# Side-chain changes in an antibody Fv against a bacterial glutathione S-transferase-like protein

A proline lying between two closely spaced cysteines marks the site studied here, a surface of helices and loops on a bacterial glutathione S-transferase-like protein. The binder is an antibody Fv, numbered sequentially along each chain. All structures and binding outcomes are computed, and none has been tested experimentally.

Target sequence: MIKLYQFQTCPFCIKVRNKLDEMELDYETIEVPKDKAKRTKIKELSGQIKVPVIEDSDGTVVNDSRKIIEYLEEKYS

Starting design: VH: QVQLQQSGPELVKPGVSVKISCKASGYTFKYYSMYWVKQRPGQGLEWIGWIYPYDDDTKYNEKFKGKATLTADTSSSTASMQLSSLTSEDSAVYFCAREDEGELAYWGQGTSVTVSS VL: DIVLTQSPASLAVSLGQRATISCRASESVTLYSVTFLNWYQQKPGQPPKLLIYRASTLQSGIPARFSGSGSRTDFTLTINPVEADDVATYYCQQSLNYPYTFGSGTKLEIK

Predicted starting complex, target first:
């Protein structure tokens, strides 16, 4: 199960959700605080604090919406 | 108050390199990507690329790969762009702008680069 | 690359009247309910100033006489009423796909 760290109104998070839905991939959304200083989980996972971030079932972590979309296309298409 | 202060105008000869700086204040520099934009006289705006100071990740417009190199120094809160092998086509005003989730609400004042013949 | 074509290239509008500026994208810049289309104002010797983001959301500090509308490929910036301070060039910009691109620009003048 892919985990998507995001918040609902984030434009770049919407890009990734659209791609996951288009590819019919199962995923779980995990809410990230809007306050950047409080984004400890994605800092631990990815070494940075911007959303979106995915964590794949094999432990692969990808951040940046464009890199995430490229990763999904390469792995799951 | 968010401010982006760019380095001063450059008058240079063809073939050299120039480095433009953008010093940020009033916010946590590493949390926000910095965009760079080119504007030639009488022409529109072109996106050059961005750098994310948190992890030094970059993305370039393919048109500017090999021309522009983006760097960031978190200790001085300064983003920089180096332009190499300058030609008259590089004569422009260059802007830095802070990105926040797709929004460019804060811009530097611009740096004029003039490549003399 | 997504090409943004603005029309007209220039217009002259009387003070107090309505100005309408069009931006057409070569591909949709709308995904689901979110549109990745922004509007900027630029005066000579100044950086661009963000007016509207996500097609229709007014940036903080921008007067309510600026508004944006549209979706997918066709977008409009409206200035109503036009004031003398609005003399500038206006650009649309998309942030859906790399490379990010700007429109060709529309110069607004007072007649």
């Amino acid at each position: 199960m892919i985990k998507l760290y995001q918040f609902q109104t984030c434009p770049f998070c919407i890009k990734v959700r659209n791609k996951l839905d288009e590819m019919e991939l199962d995923y779980e959304t995990i809410e990230v605080p809007k306050d950047k200083a409080k984004r400890t989980k994605i800092k631990e996972l990815s070494g940075q604090i911007k959303v979106p971030v995915i964590e794949d079932s094999d432990g692969t972590v990808v951040n940046d919406s464009r890199k995430i979309i490229e990763y999904l296309e390469e792995k799951y298409s | 108050q968010v401010q982006l202060q760019q380095s001063g105008p450059e008058l240079v000869k063809p073939g050299v390199s120039v480095k433009i700086s953008c010093k940020a204040s009033g916010y946590t520099f590493k949390y926000y990507s910095m965009y760079w934009v080119k504007q030639r006289p009488g022409q529109g705006l072109e996106w050059i690329g961005w750098i994310y100071p948190y992890d030094d990740d970059t993305k370039y417009n393919e048109k500017f790969k090999g021309k522009a190199t983006l760097t960031a120094d978190t200790s001085s809160s300064t983003a920089s762009m180096q332009l190499s092998s300058l030609t008259s086509e590089d004569s422009a005003v260059y802007f830095c702008a802070r990105e926040d989730e797709g929004e460019l609400a804060y811009w530097g004042q611009g740096t004029s680069v003039t490549v003399s013949s | 690359d997504i090409v943004l074509t603005q029309s007209p290239a220039s217009l002259a509008v009387s003070l107090g009247q309505r100005a309408t500026i069009s931006c057409r994208a070569s591909e949709s810049v709308t995904l689901y309910s979110v549109t990745f289309l922004n509007w900027y104002q630029q005066k000579p010797g100044q950086p661009p100033k963000l007016l509207i983001y996500r097609a229709s959301t007014l940036q903080s500090g921008i007067p309510a006489r600026f508004s944006g509308s549209g979706s997918r490929t066709d977008f409009t910036l409206t200035i109503n009423p036009v004031e003398a301070d609005d003399v500038a060039t206006y650009y649309c910009q998309q942030s859906l796909n790399y490379p990010y691109t700007f429109g060709s620009g529309t110069k607004l003048e007072i007649k």

Each trial is compared with the working design, the best so far. Binder residues are labeled heavy or light.

## Heavy Y31I

Heavy Tyr31, in CDR-H1, rests against target Lys36 and Ile49. Applied to the starting design, Y31I is predicted to disfavor binding strongly. No reliable complex emerges. Isoleucine is shorter and branched, and may fail to span these residues as the flat ring does.

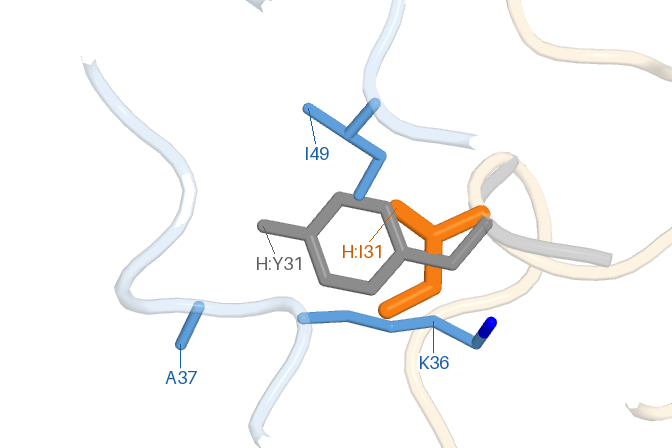
Heavy Y31I near target Lys36, Ala37 and Ile49, with the old side chain gray, the new one orange and target residues blue. In every panel, a dashed line is a polar contact in that particular model; the discussion ignores those that don't recur across predictions.

## Light V34I and light Y98R

Light Val34 (CDR-L1) contacts target Ile14, and light Tyr98 (CDR-L3) lies against target Arg66. With V34I and Y98R, the binder is predicted to underperform the working design. Light Ile34 keeps its contact, but light Arg98 only grazes target Arg66, and heavy Tyr52 loses target Gln48. Repulsion between the arginines is plausible, although neither change is isolated.

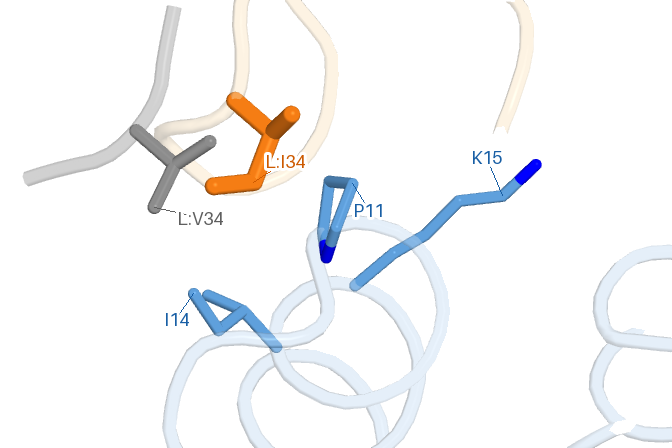
Light V34I near target Pro11, Ile14 and Lys15.

## Heavy Y32R

Heavy Tyr32, in CDR-H1, lies against target Lys36. Binding is evaluated for Y32R, which is predicted to hurt it severely. The model cannot place the binder with confidence. An aromatic ring is a good neighbor for lysine, whereas arginine probably repels it.

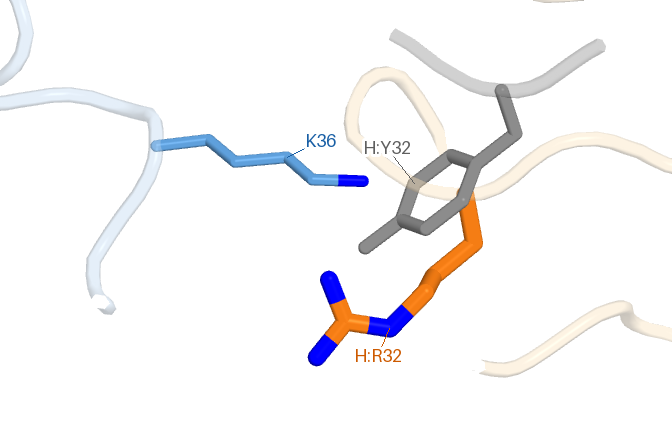
Heavy Y32R beside target Lys36.

## Heavy D100Y and heavy E101D

In CDR-H3, heavy Asp100 forms a salt bridge with target Lys36, while heavy Glu101 pairs with target Arg39 and touches target Phe7. Checked in silico, D100Y with E101D looks like a major downgrade. The binding geometry becomes uncertain. One change removes a charge and the other shortens an acid's reach, so either could be responsible.

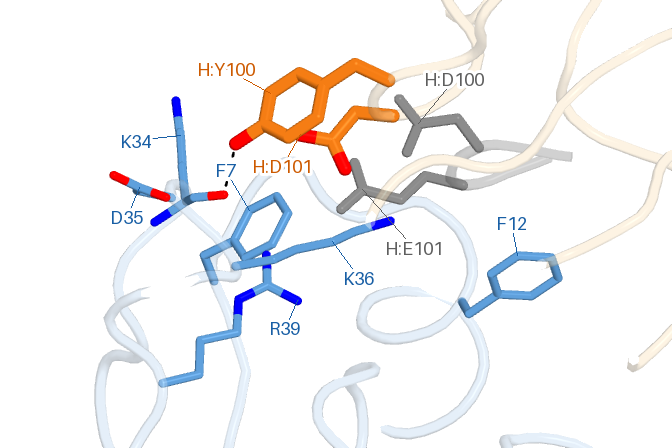
Heavy D100Y and E101D near target Phe7, Lys36 and Arg39.

## Heavy Y52D

Heavy Tyr52, in CDR-H2, contacts target Gln48 and Lys50 and hydrogen-bonds to Gln48 and the backbone of target Ile49 and Lys50. The computed reading of Y52D is a probable loss in affinity. The aspartate forms salt bridges with target Lys36 and Lys50, but heavy Tyr32 and Glu99 lose their respective contacts with those lysines. The new charge apparently displaces existing partners while giving up the ring's packing.

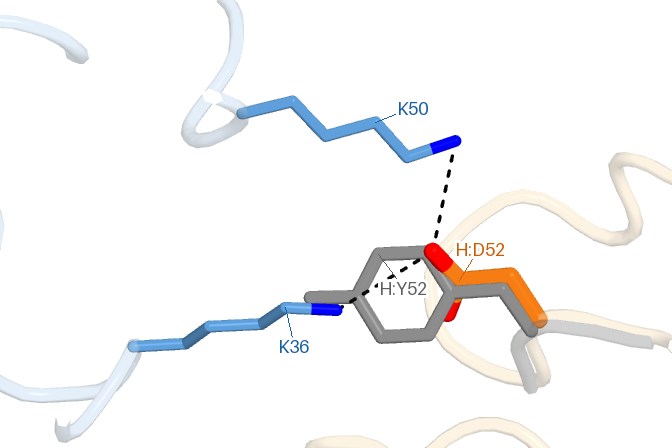
Heavy Y52D near target Lys36 and Lys50, with the old binder laid onto the new pose.

## Heavy Y32R and heavy Y54W

Heavy Tyr32 contacts target Lys36, and heavy Tyr54 (CDR-H2) covers target Gly47, Gln48 and Ile49. For binding to the target, Y32R with Y54W is predicted to be highly detrimental. No dependable structure results. Y32R alone behaves similarly, so the tryptophan offers no evident rescue, and its own effect remains unknown.

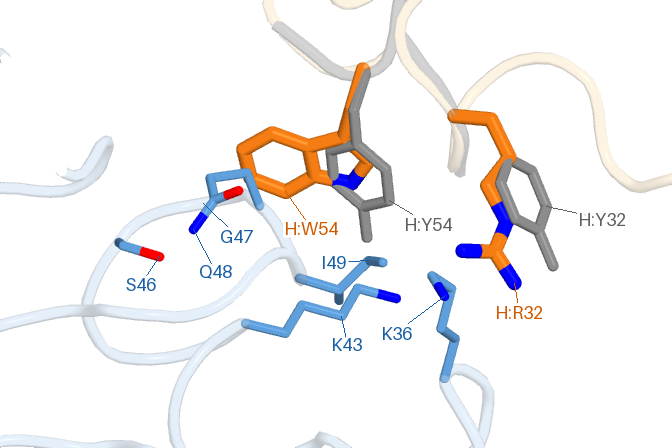
Heavy Y32R and Y54W near target Lys36, Gly47, Gln48 and Ile49, with the variant laid onto the earlier design's pose.

## Heavy G102W

Heavy Gly102, in CDR-H3, makes marginal contact with target Phe12. Applied to the working design, G102W strongly disfavors modeled binding. The binder's placement is unresolved. The large indole may crowd the site or disturb a loop shape that depends on glycine.

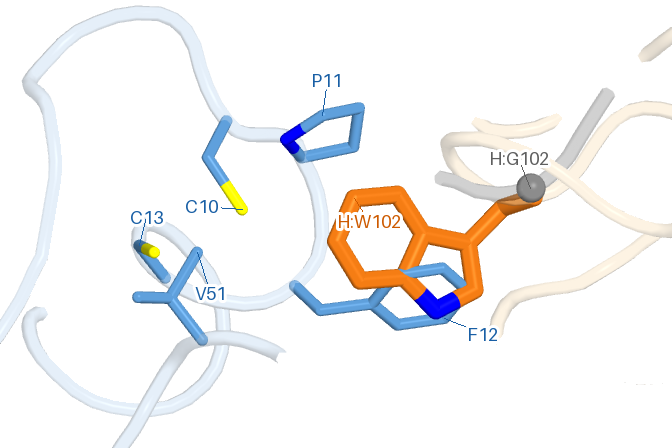
Heavy G102W near target Cys10, Pro11 and Phe12, with the variant laid onto the earlier design's pose.

## Heavy E99W

Heavy Glu99, also in CDR-H3, forms a salt bridge with target Lys50. With E99W, the binder is expected to underperform the working design by a wide margin. The prediction yields no trustworthy complex. Tryptophan removes the lysine's countercharge and adds bulk, and both may contribute.

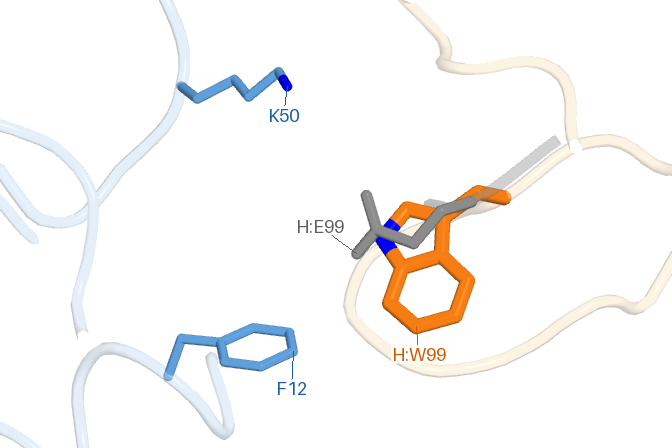
Heavy E99W near target Phe12 and Lys50.

## Light L96D

Light Leu96, in CDR-L3, touches target Lys15 and hydrogen-bonds to it through the binder's backbone. Evaluated for binding, L96D is predicted to help, and it enters the working design. The backbone bond moves to target Arg66. Heavy Tyr31, heavy Glu101 and light Tyr32 gain contacts with target Ala37, Pro11 and Lys15, respectively, while heavy Tyr52 loses target Gln48 and its bond to the Lys50 backbone. An acid probably suits this basic patch, although it forms no salt bridge in this model.

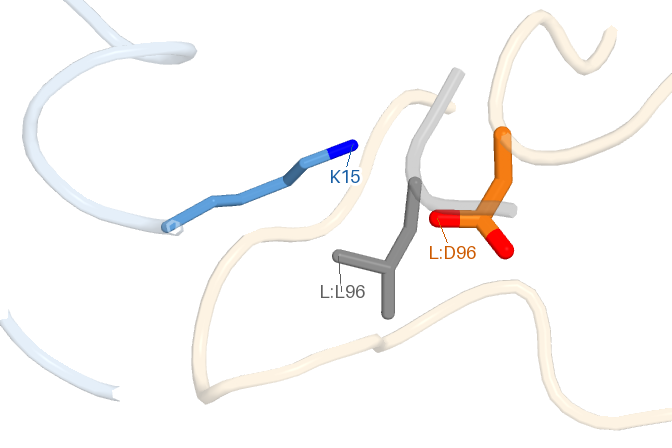
Light L96D beside target Lys15.

## Light L31T

Light Leu31, in CDR-L1, now only brushes target Lys15. In silico, L31T looks like an upgrade, and it is carried forward. Threonine's contact is equally faint, but light Asp96 now forms a salt bridge with target Lys15, while heavy Glu101 leaves target Phe7. The benefit may be indirect, with the smaller residue letting the lysine approach the acid.

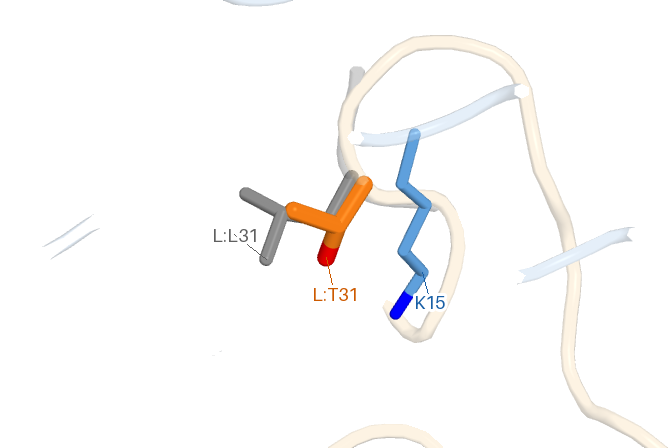
Light L31T beside target Lys15.

## Heavy Y54F

Heavy Tyr54 lies over target Gly47, Gln48 and Ile49. The computed reading of Y54F is probably no real difference in affinity, so tyrosine stays. Phenylalanine keeps those contacts and adds target Lys43, and heavy Glu101 regains target Phe7. The hydroxyl appears dispensable, with the ring supplying the packing.

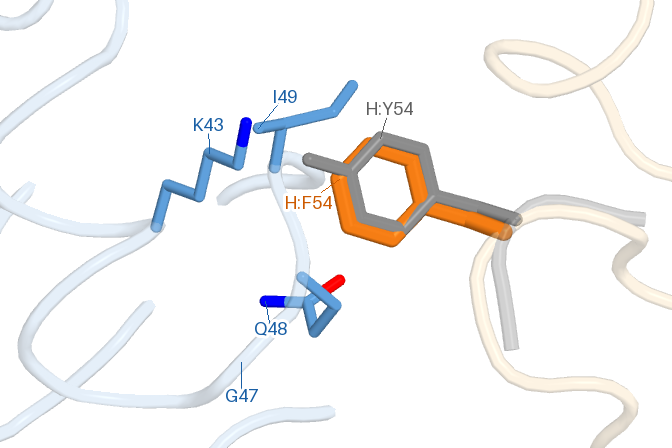
Heavy Y54F near target Lys43, Gly47, Gln48 and Ile49.

## Heavy D55N and light Y32L

Heavy Asp55 (CDR-H2) is at the edge of contact with target Gln48. Light Tyr32 (CDR-L1) now lies against target Lys15, Lys19 and Ile69, with its backbone hydrogen-bonded to target Asn18. For binding to the target, D55N with Y32L is predicted to be beneficial, and both changes are retained.

Heavy Asn55 remains peripheral. Light Leu32 gives up target Ile69, packs against Asn18 and both lysines, and keeps the backbone bond. Light Thr31 closes on target Lys15, and heavy Glu101 recovers target Phe7. Leucine may fit this helix more snugly, but the credit cannot be divided between the changes.

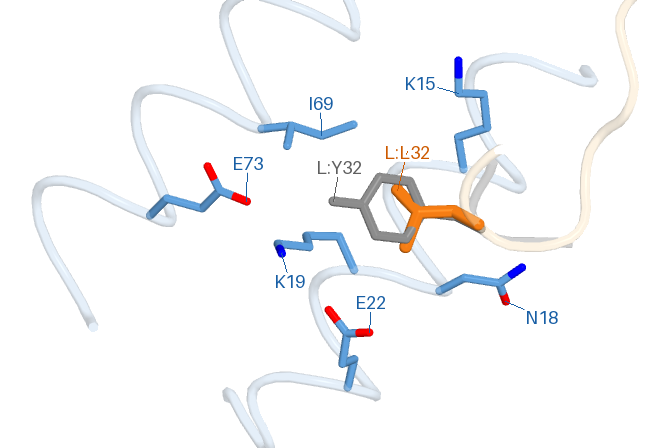
Light Y32L near target Lys15, Asn18, Lys19 and Ile69.

## Light R54K and light Y100N

Light Arg54 (CDR-L2) touches target Pro11, and light Tyr100 (CDR-L3) hydrogen-bonds to target Arg66. Applied to the working design, R54K with Y100N is predicted to be binding-neutral and is not adopted. Light Lys54 preserves the proline contact, light Asn100 has no stable partner, and light Thr31 loosens from target Lys15. The tyrosine's hydrogen bond may matter little, unless the changes offset each other.

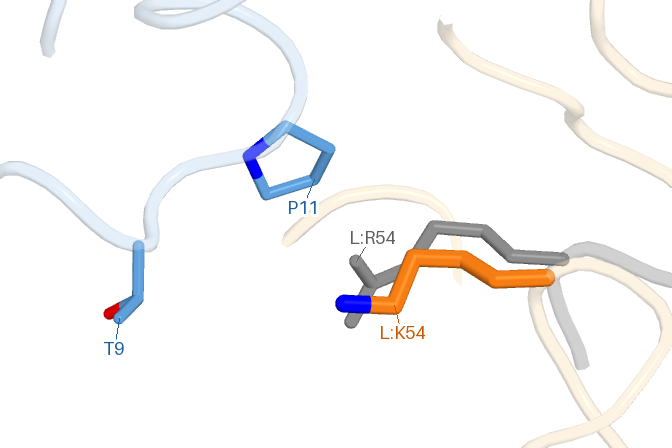
Light R54K near target Thr9 and Pro11.

## Light S33G

Light Ser33, in CDR-L1, skims target Asn18. With S33G, the binder is predicted to perform like the working design, so serine stays. Glycine is similarly peripheral, and light Val34 gains contact with target Pro11. The serine side chain seems to contribute little.

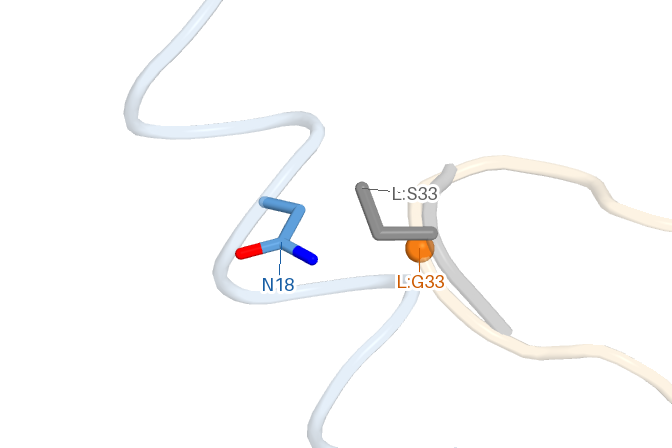
Light S33G beside target Asn18.

## Light L32D

Light Leu32 sits against target Lys15, Asn18 and Lys19, with a backbone hydrogen bond to Asn18. Binding is evaluated for L32D, which is predicted to hurt it greatly. No credible arrangement is found. Despite the nearby positive charges, this position probably needs nonpolar contact with the lysines' hydrocarbon stems, and target Glu22 may also repel an acid.

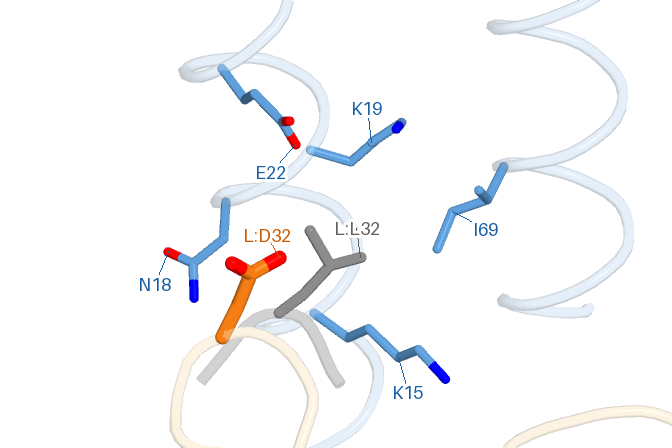
Light L32D near target Lys15, Asn18, Lys19 and Glu22.

## Heavy Y31T and heavy D100N

Heavy Tyr31 contacts target Lys36, Ala37 and Ile49, and heavy Asp100 pairs with the same lysine. Checked in silico, Y31T with D100N looks like a steep downgrade. The complex is again poorly defined. Target Lys36 loses both an aromatic neighbor and a countercharge, which fits the earlier losses at these positions without isolating either change.

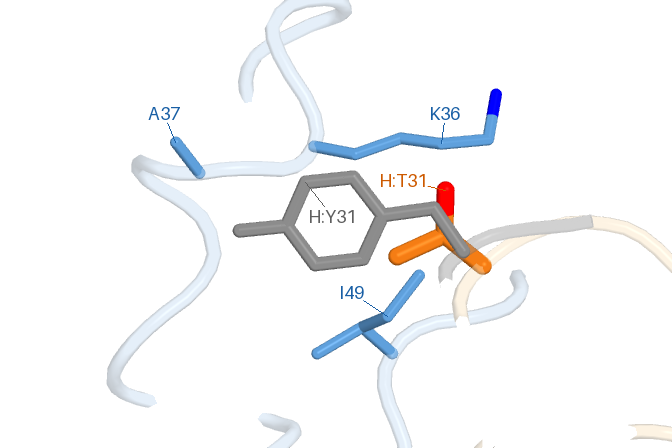
Heavy Y31T near target Lys36, Ala37 and Ile49, with the variant laid onto the earlier design's pose.

## Heavy G102W in the updated design

Heavy Gly102 still only grazes target Phe12. The computed reading of G102W in this background is a probable loss in affinity, though milder than before. The indole contacts target Cys10, Pro11 and Phe12. However, heavy Glu101 leaves target Phe7 and Pro11 and takes over the Lys36 salt bridge from heavy Asp100. Accommodating the bulk apparently rearranges CDR-H3 at a net cost.

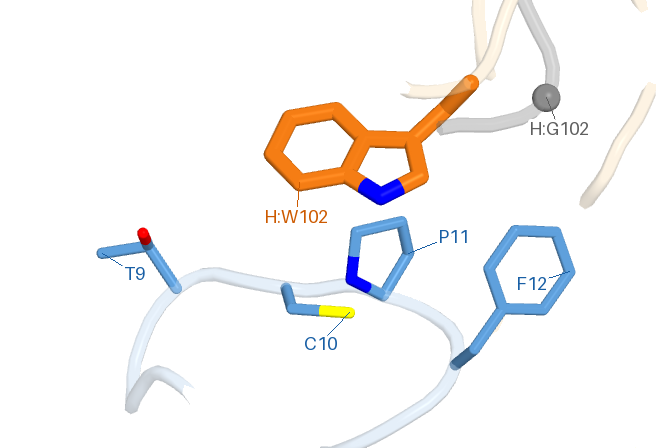
Heavy G102W near target Thr9, Cys10, Pro11 and Phe12.

## Heavy S33R and light L32F

Heavy Ser33 (CDR-H1) hydrogen-bonds to target Lys50, and light Leu32 contacts target Lys15, Asn18 and Lys19. For binding to the target, S33R with L32F is predicted to be strongly detrimental. Heavy Arg33 gains a salt bridge with target Asp64 but presses its positive charge against Lys50. Light Phe32 trades packing on target Asn18 for Glu22 and Ile69, keeping the backbone bond. Repulsion is the likelier cause, since light position 32 previously accommodated a ring, but the changes are not separated.

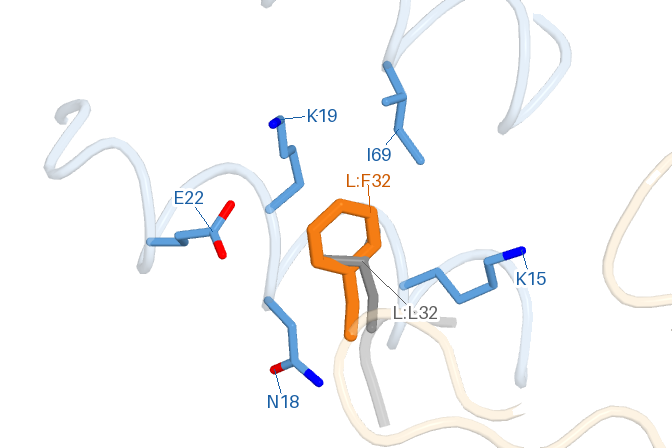
Light L32F near target Lys15, Asn18, Lys19, Glu22 and Ile69.

## The resulting design

The best design combines light L96D, light L31T, heavy D55N and light Y32L. It is predicted to bind far better than the starting design, with a confidently modeled interface.

Final design: VH: QVQLQQSGPELVKPGVSVKISCKASGYTFKYYSMYWVKQRPGQGLEWIGWIYPYNDDTKYNEKFKGKATLTADTSSSTASMQLSSLTSEDSAVYFCAREDEGELAYWGQGTSVTVSS VL: DIVLTQSPASLAVSLGQRATISCRASESVTTLSVTFLNWYQQKPGQPPKLLIYRASTLQSGIPARFSGSGSRTDFTLTINPVEADDVATYYCQQSDNYPYTFGSGTKLEIK

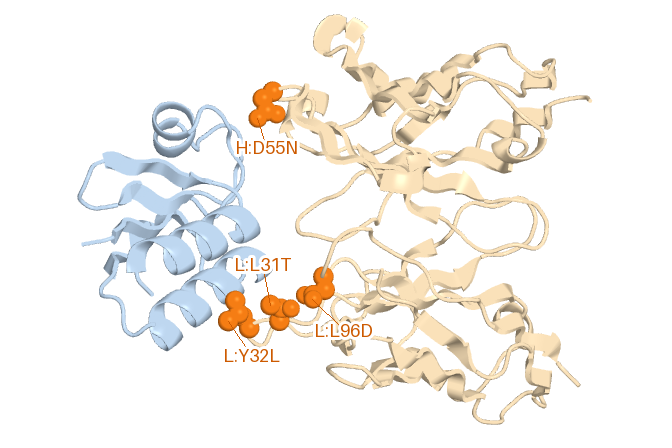
The final complex, with the target pale blue, the binder pale orange and side chains that differ from the start as orange spheres.

## What the target wants from a binder

The predictions favor a heavy chain that surrounds target Lys36 and Lys50 with rings and acids. Tyrosines at heavy 31, 32 and 52 supply packing, heavy Glu99 and Asp100 supply countercharges, and the small heavy Ser33 hydrogen-bonds to Lys50. Heavy Glu101 rests on target Phe7 and Pro11, and heavy 54 accepts tyrosine or phenylalanine.

On the light chain, the predictions favor aspartate at 96, between target Lys15 and Arg66, with the compact threonine at 31. Light 32 appears to need a hydrophobic side chain, with leucine in the best design. Light Tyr98 packs against target Arg66, while light 33 tolerates glycine.

The predictions argue against arginine facing the target's basic residues, branched replacements for heavy Tyr31, and tryptophan at heavy 99 or 102. Although the site is rich in lysine, acids are favored only in particular places: at heavy 52 and light 32, aspartate replaces useful packing and lowers predicted affinity.